This site on the putative phosphinothricin acetyltransferase YwnH mixes acidic side chains with aromatic and aliphatic ones across helices, strands and loops. A binder has to cover greasy surface without leaving buried charges unpartnered. Every structure and binding outcome here is computed, and none has been measured.

Target: MTLRLAEHRDLEAVVAIYNSTIASRMVTADTEPVTPEDRMEWFSGHTESRPLYVAEDENGNVAAWISFETFYGRPAYNKTAEVSIYIDEACRGKGVGSYLLQEALRIAPNLGIRSLMAFIFGHNKPSLKLFEKHGFAEWGLFPGIAEMDGKRYDLKILGRELS

Starting nanobody: QVQLQESGGGLVQPGGSLRLSCAASGRIFDNYVMSWFRQAPGKEREFVATAGKEPNRTFYADSVQGRFTVSRDNAKNTVYLQMNSLKPEDTAVYYCAIYVGYRPFSSYRYWGQGTQVTVSS

Folding the sequences together gives this model.
Amino acid sequence: MTLRLAEHRDLEAVVAIYNSTIASRMVTADTEPVTPEDRMEWFSGHTESRPLYVAEDENGNVAAWISFETFYGRPAYNKTAEVSIYIDEACRGKGVGSYLLQEALRIAPNLGIRSLMAFIFGHNKPSLKLFEKHGFAEWGLFPGIAEMDGKRYDLKILGRELS
Amino acid sequence: QVQLQESGGGLVQPGGSLRLSCAASGRIFDNYVMSWFRQAPGKEREFVATAGKEPNRTFYADSVQGRFTVSRDNAKNTVYLQMNSLKPEDTAVYYCAIYVGYRPFSSYRYWGQGTQVTVSS
Repeated sequence: MTLRLAEHRDLEAVVAIYNSTIASRMVTADTEPVTPEDRMEWFSGHTESRPLYVAEDENGNVAAWISFETFYGRPAYNKTAEVSIYIDEACRGKGVGSYLLQEALRIAPNLGIRSLMAFIFGHNKPSLKLFEKHGFAEWGLFPGIAEMDGKRYDLKILGRELS
Repeated sequence: QVQLQESGGGLVQPGGSLRLSCAASGRIFDNYVMSWFRQAPGKEREFVATAGKEPNRTFYADSVQGRFTVSRDNAKNTVYLQMNSLKPEDTAVYYCAIYVGYRPFSSYRYWGQGTQVTVSS
């Protein structure tokens, strides 16, 4: 996989990858597909300091993405960011998650980030294990705050300090 | 408190051009998106164009692609909409908007007052 900054043309692929994760109820709190128009402003809000990356497979198809998001928006948090990693459901289980997280950890210090956080459902054990393997620890828990299909789920905050 | 002031609306003949501008003042965020929406009488407000802080972060509704160009002057916190090849169906009140998406659970949307664009012979 080859990582590059997202370009205008990638919006549809980014949305398609996001939507591919909805059915599992493991990754996102959205329970219905979103459209490219729903995400145009979110996509446009990424900058050099809080970038969006896409990962291309060997055929040049976008198969995953990494976003760095501004945390809370107050100046005291300027060195803190949330990272999100989305992998097309067809590409999961091939070491892609570990590769992307390693790349995020390599990139983040160059963006001026000291603290990197991820918000992961408590039932998403594979993602929790992946992040913990890469030095993330549980910094917080929101018990039962997500409800999908009549069931309640925890939201965990995993975090890591960067040198 | 963010205030948005649109200007540049008016009456124009089909095929003509107008340039809208929208200046933001008050509380200014470090990272924000400026967008244009429009609302014709009896219709829902619809997306027109958006501009992120960086030049390669622009998107357009299909109905205006190729005819409208959005741009920003970040030093003035001002967004512009250059509208060319105007059609009667472009007649609407045009609104400037700011969007800021913060994590984990915060986002903000601010609206301007609107400026009327009328395309008729």

Numbering is sequential along each chain, with no antibody scheme. Swaps are always in the nanobody, and the residues they touch belong to the target. Each candidate is built on and compared with the current lead, initially the starting design.

## Candidate 1: T58V, F59N, F105T

In CDR2, T58 makes a backbone hydrogen bond to target H8, and F59 packs against H8, L11, M40 and F43. F105 in CDR3 rests on target F142 and L155. The set is predicted to be deleterious. N59 hydrogen-bonds to H8 and S44 and keeps M40, while V58 and T105 only graze the target. Polar bonds may be poor compensation for lost aromatic packing.

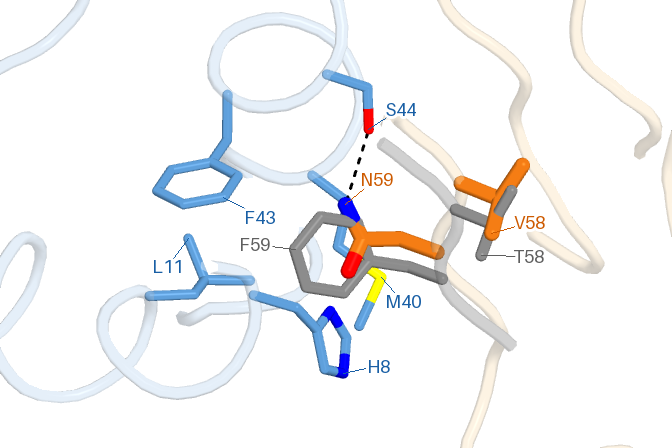
F59N and T58V near target H8, L11, M40 and F43, with old side chains gray, new ones orange and target residues blue. In every panel, a dashed line is a polar contact in that particular model; some don't hold up in repeat predictions, and the text doesn't count them.

## Candidate 2: T50Q, E54K, R57E

All three lie in CDR2. T50 contacts target M40, E54 touches T47 and hydrogen-bonds to the E48 backbone, and R57 packs on F43 and S44, bonding to S44 and H46. The result is a large predicted loss. No reliable pose emerges, though crowding at M40 or an added acid near the target's acidic helix could contribute.

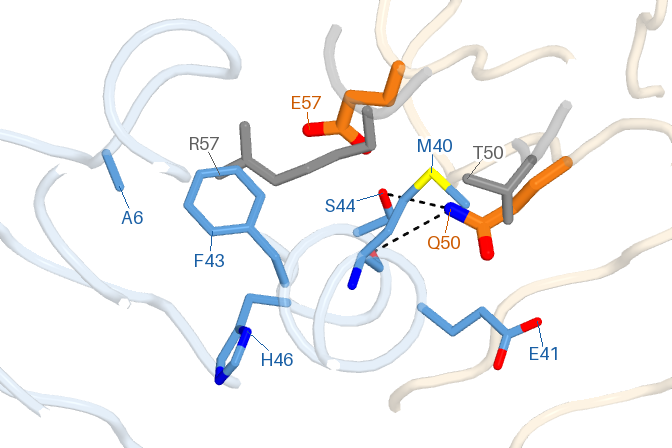
R57E and T50Q beside target M40, E41, F43 and S44.

## Candidate 3: N31S, T58N, P104L

N31 in CDR1 only brushes the target, T58 bonds to H8, and P104 in CDR3 packs on F71 and F119. This comes out far behind in the prediction. N58 keeps its bond, but L104 sits against Y18, R39 and W42, and nanobody R103 loses its salt bridge to target E69. Removing proline may reshape the loop.

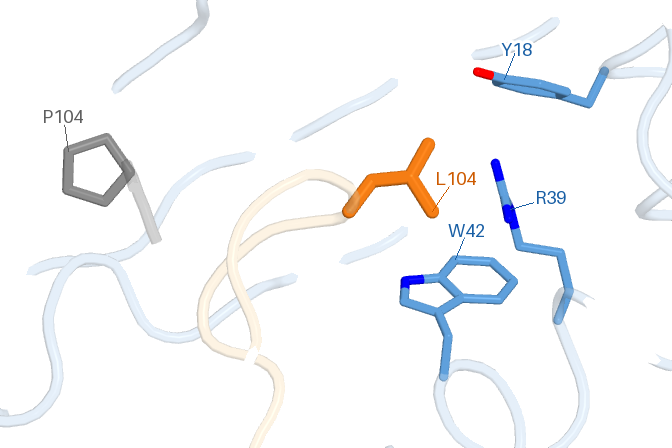
P104L near target Y18, R39 and W42, with the old binder laid onto the new pose.

## Candidate 4: N31S, Y102L

The lightly engaged N31 changes along with Y102, whose CDR3 ring lies on target T70, Y72 and G73. The calculation disfavors the pair. S31 remains peripheral, and L102 hardly reaches Y72 and G73. Branched leucine probably covers this loop less well than a flat ring.

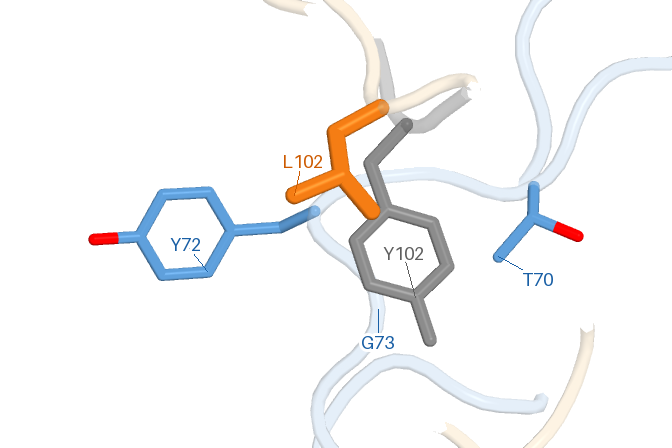
Y102L beside target T70, Y72 and G73.

## Candidate 5: R57G, Y102V

These swaps shrink R57, at target F43, S44 and H46, and Y102, at T70, Y72 and G73. They are computed to be strongly unfavorable. G57 retains just the backbone bond to S44, V102 skims its old partners, and the bridge to target E69 disappears. Thinning two patches at once may explain the size of the loss.

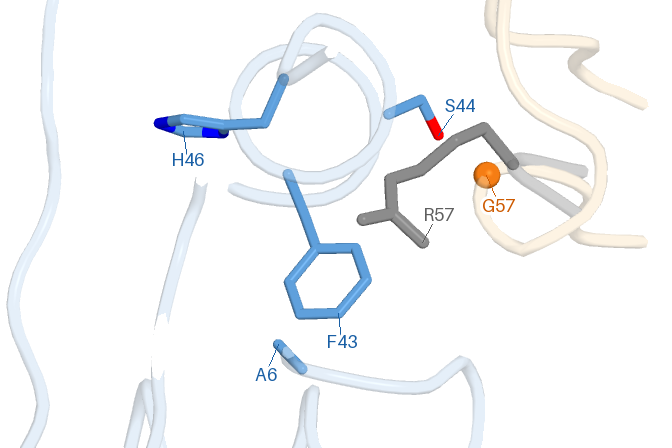
R57G near target F43, S44 and H46.

## Candidate 6: E54D, P104I

E54 bonds to the backbone of target E48, despite their like charges, and P104 rests on F71 and F119. The pair comes out behind in the prediction. D54 has no lasting contact, I104 keeps only F119, and the E69 bridge is lost. Shorter reach in CDR2 or altered CDR3 geometry could be responsible.

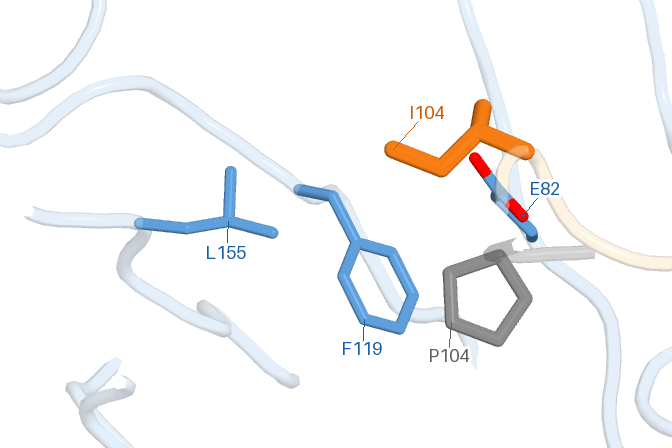
P104I near target E82, F119 and L155, with the old binder laid onto the new pose.

## Candidate 7: Y102L, R103H

Y102 covers target T70, Y72 and G73, while its neighbor R103 forms salt bridges with E69 and E82 and backbone bonds with T70 and Y72. A large predicted loss follows. L102 again makes little contact, and H103 hydrogen-bonds to E82 and Y72 but forms neither bridge. This fares worse than candidate 4, which shares Y102L, suggesting that mostly neutral histidine suits the acids poorly.

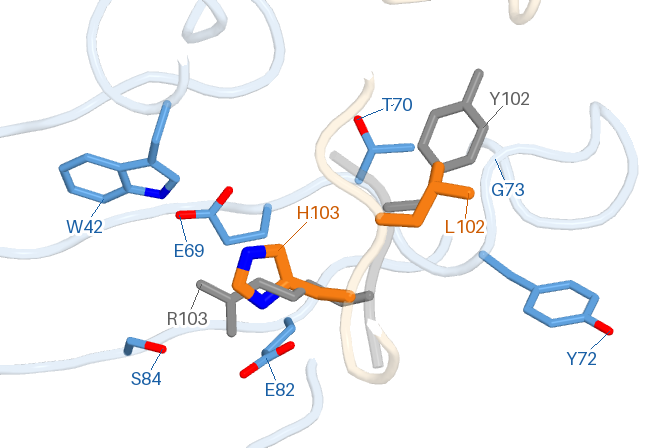
R103H and Y102L among target E69, T70, Y72 and E82.

## Candidate 8: S35N, E54L, F59A

S35 in CDR1 hydrogen-bonds to target E41, E54 to the E48 backbone, and F59 covers the patch around L11 and M40. The calculation strongly disfavors this set. The complex cannot be placed with confidence. Alanine would leave that hydrophobic patch bare, although the other swaps may matter too.

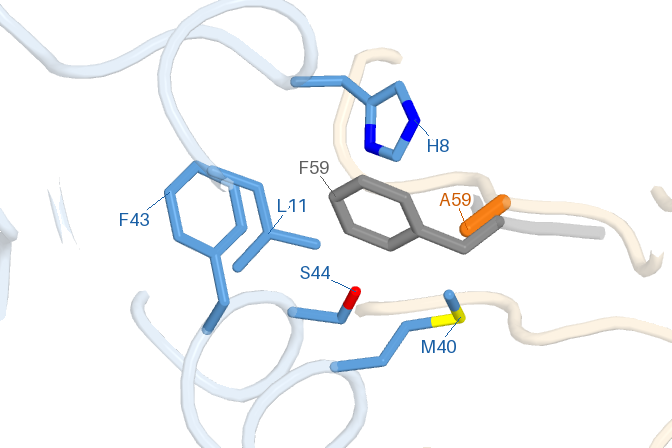
F59A facing target H8, L11, M40 and F43.

## Candidate 9: E54D, Y102P

E54 reaches target T47 and E48, and Y102 lies along T70, Y72 and G73. Changing both is predicted to be severely deleterious. No dependable pose is found. Since E54D also appears in the milder candidate 6, suspicion falls on proline, which removes the aromatic ring and constrains the backbone.

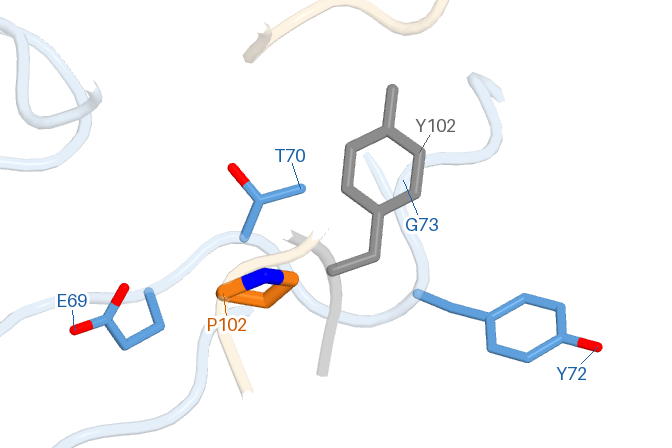
Y102P beside target T70, Y72 and G73.

## Candidate 10: E54K, F59Y, R103S

E54 sits by target E48, F59 on the L11 and M40 patch, and R103 against E69 and E82. The trio falls far behind in the prediction. Its binding mode is unresolved. Serine cannot balance the two acids, and tyrosine adds a hydroxyl at a greasy surface, but neither effect is isolated.

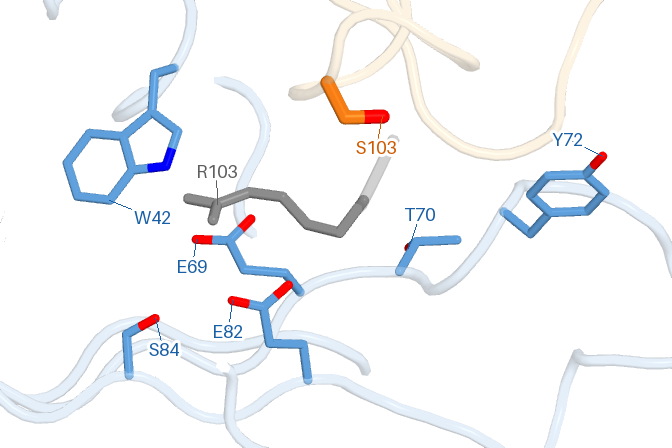
R103S near target E69 and E82, with the variant laid onto the earlier design's pose.

## Candidate 11: S35F, K53R, Y99D

S35 and the CDR3 residue Y99 both contact target E41, while K53 in CDR2 grazes S44. The combination is computed to be highly unfavorable. No convincing complex forms. Plausibly, phenylalanine crowds E41 and removes its hydrogen-bond partner, while aspartate repels it.

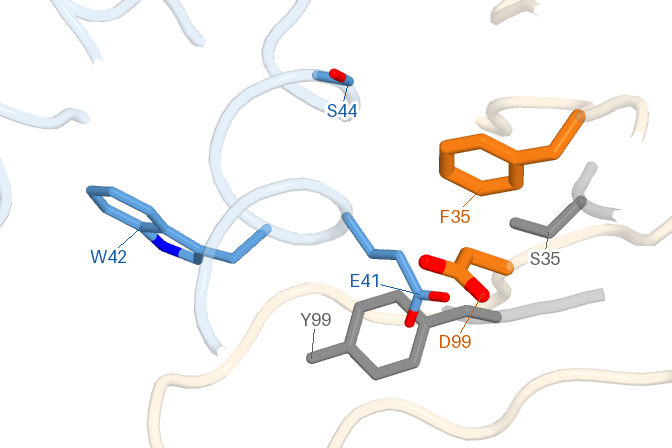
S35F and Y99D around target E41, W42 and S44.

## Candidate 12: D30M, N31M, G52Y

The nanobody's D30 and N31 in CDR1 and G52 in CDR2 make only glancing contacts, G52 with target S44. Enlarging them brings a large predicted loss. The pose is uncertain, so contacts offer no explanation, though a glycine so near the helix may leave no room for a ring.

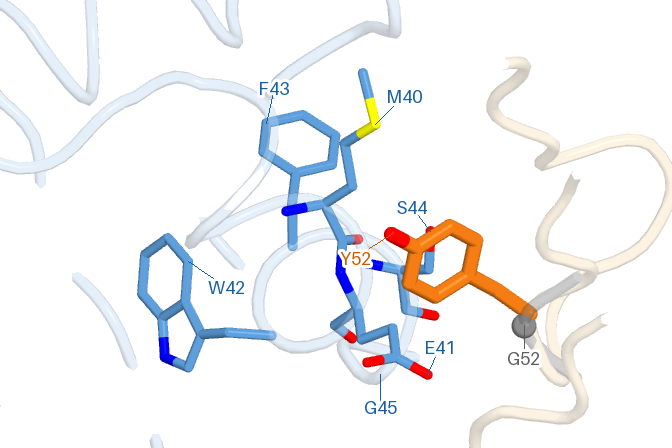
G52Y near target M40 to G45, with the variant laid onto the earlier design's pose.

## Candidate 13: T58V, F105G

T58 bonds to target H8 through its backbone, and F105 packs on F142 and L155. The pair is predicted to be beneficial and becomes the current lead. V58 keeps the backbone bond, and G105 merely brushes R39. Nanobody Y99 and Y102 gain contacts with target W42, and R103 gains F119, although some packing on G73 and E69 goes. Glycine may let CDR3 settle differently. Candidate 1 also carries T58V and removes the ring at 105, which points to F59N as a likely cause of that loss.

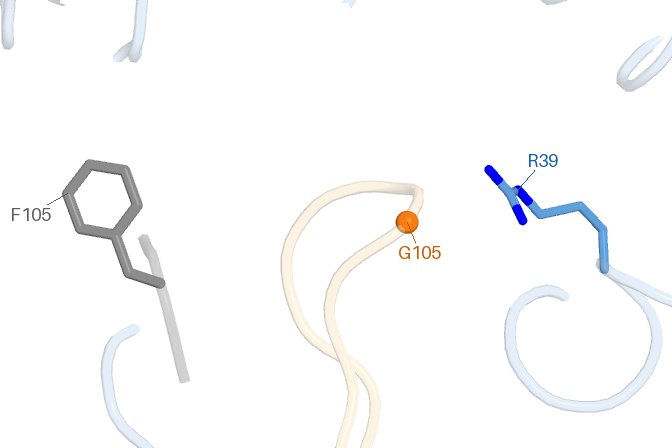
F105G near target R39, with the old binder laid onto the new pose.

## Candidate 14: R27K, V33T, S35H

In CDR1, R27 lies near the like-charged target R74, V33 packs on E41 and S44, and S35 bonds to E41. The calculation puts this far behind the current lead. No trustworthy pose results. As with asparagine and phenylalanine, a larger residue at 35 may not fit beside E41.

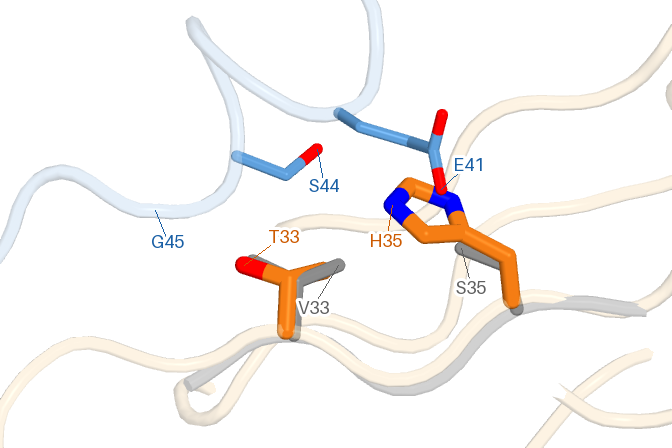
V33T and S35H near target E41, S44 and G45, with the variant laid onto the earlier design's pose.

## Candidate 15: G52M, E54N, F59I

G52 skims target S44, E54 bonds to the E48 backbone, and F59 covers H8, L11, M40 and F43. These swaps are strongly disfavored by the calculation. The placement is again unreliable. Methionine may crowd the helix, and isoleucine, though hydrophobic, lacks the ring's breadth.

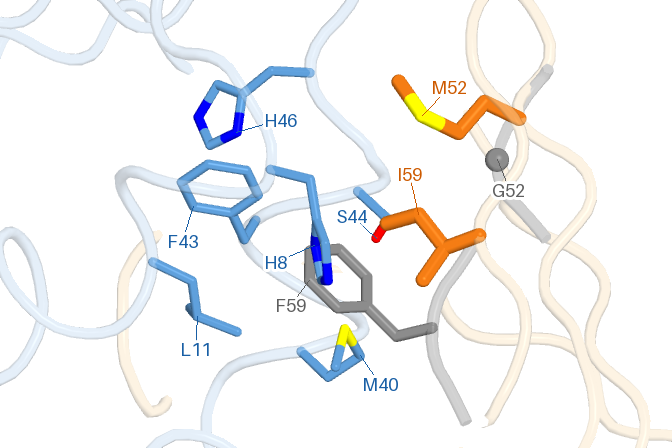
F59I and G52M near target H8, L11, M40, F43 and S44.

## Candidate 16: F29P, N56Q, R57S

F29 in CDR1 packs on target G73. In CDR2, N56 grazes H8, and R57 packs on S44 and bonds to it through the backbone. This is a predicted gain, and all three swaps are kept. P29 has no persistent contact, Q56 still grazes H8, and S57 packs on S44. The contacts do not explain the gain, but they show that 57 need not be arginine in this background.

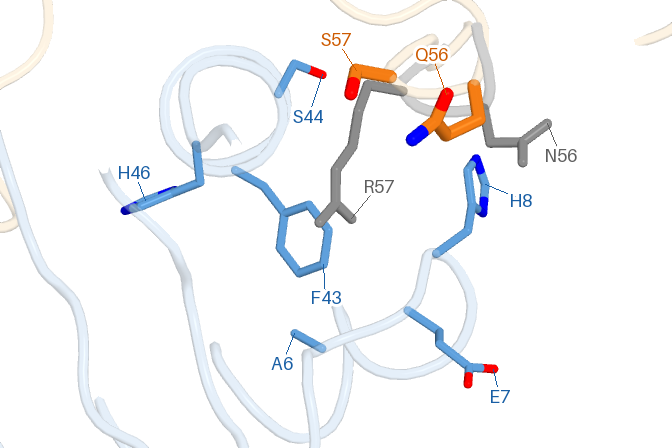
R57S and N56Q near target H8, F43, S44 and H46.

## What the predictions favor

The best design overall is candidate 16, carrying F29P, N56Q, R57S, T58V and F105G. It comes out far ahead of the start in the prediction, with a confidently modelled interface.

Final nanobody: QVQLQESGGGLVQPGGSLRLSCAASGRIPDNYVMSWFRQAPGKEREFVATAGKEPQSVFYADSVQGRFTVSRDNAKNTVYLQMNSLKPEDTAVYYCAIYVGYRPGSSYRYWGQGTQVTVSS

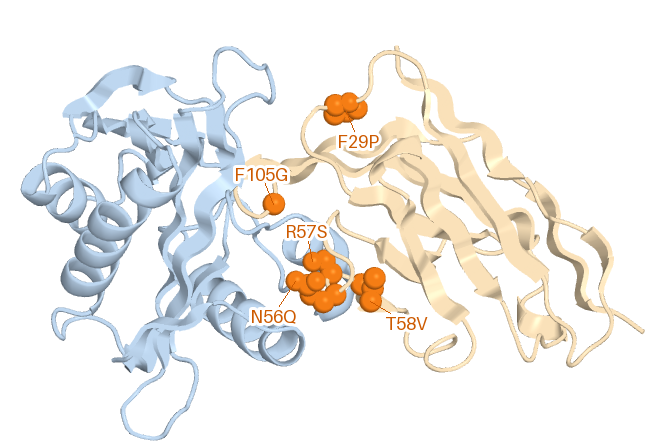
The final complex, with the target pale blue, the binder pale orange and the side chains that differ from the start as orange spheres.

The predictions favor a nanobody that grips the target helix around M40 and E41. The binder's F59 covers target H8, L11, M40 and F43, with nanobody F47 and T50 adding packing on M40. Target E41 takes a hydrogen bond from a small S35, a salt bridge from R109 and packing from F37 and Y99.

In CDR3, the favored residues are an aromatic Y102 against target Y72, a cationic R103 paired with E82, and a compact P104, now nestled among Y18, W42, W65 and S84. The binder can do without the large side chains at 29, 57 and 105.

The predictions argue against bulk at binder positions 35 and 52, acid beside target E41, and replacing F59, Y102, R103 or P104. Every candidate that changes E54 also loses. Because swaps always come in groups, these are patterns rather than single-residue verdicts.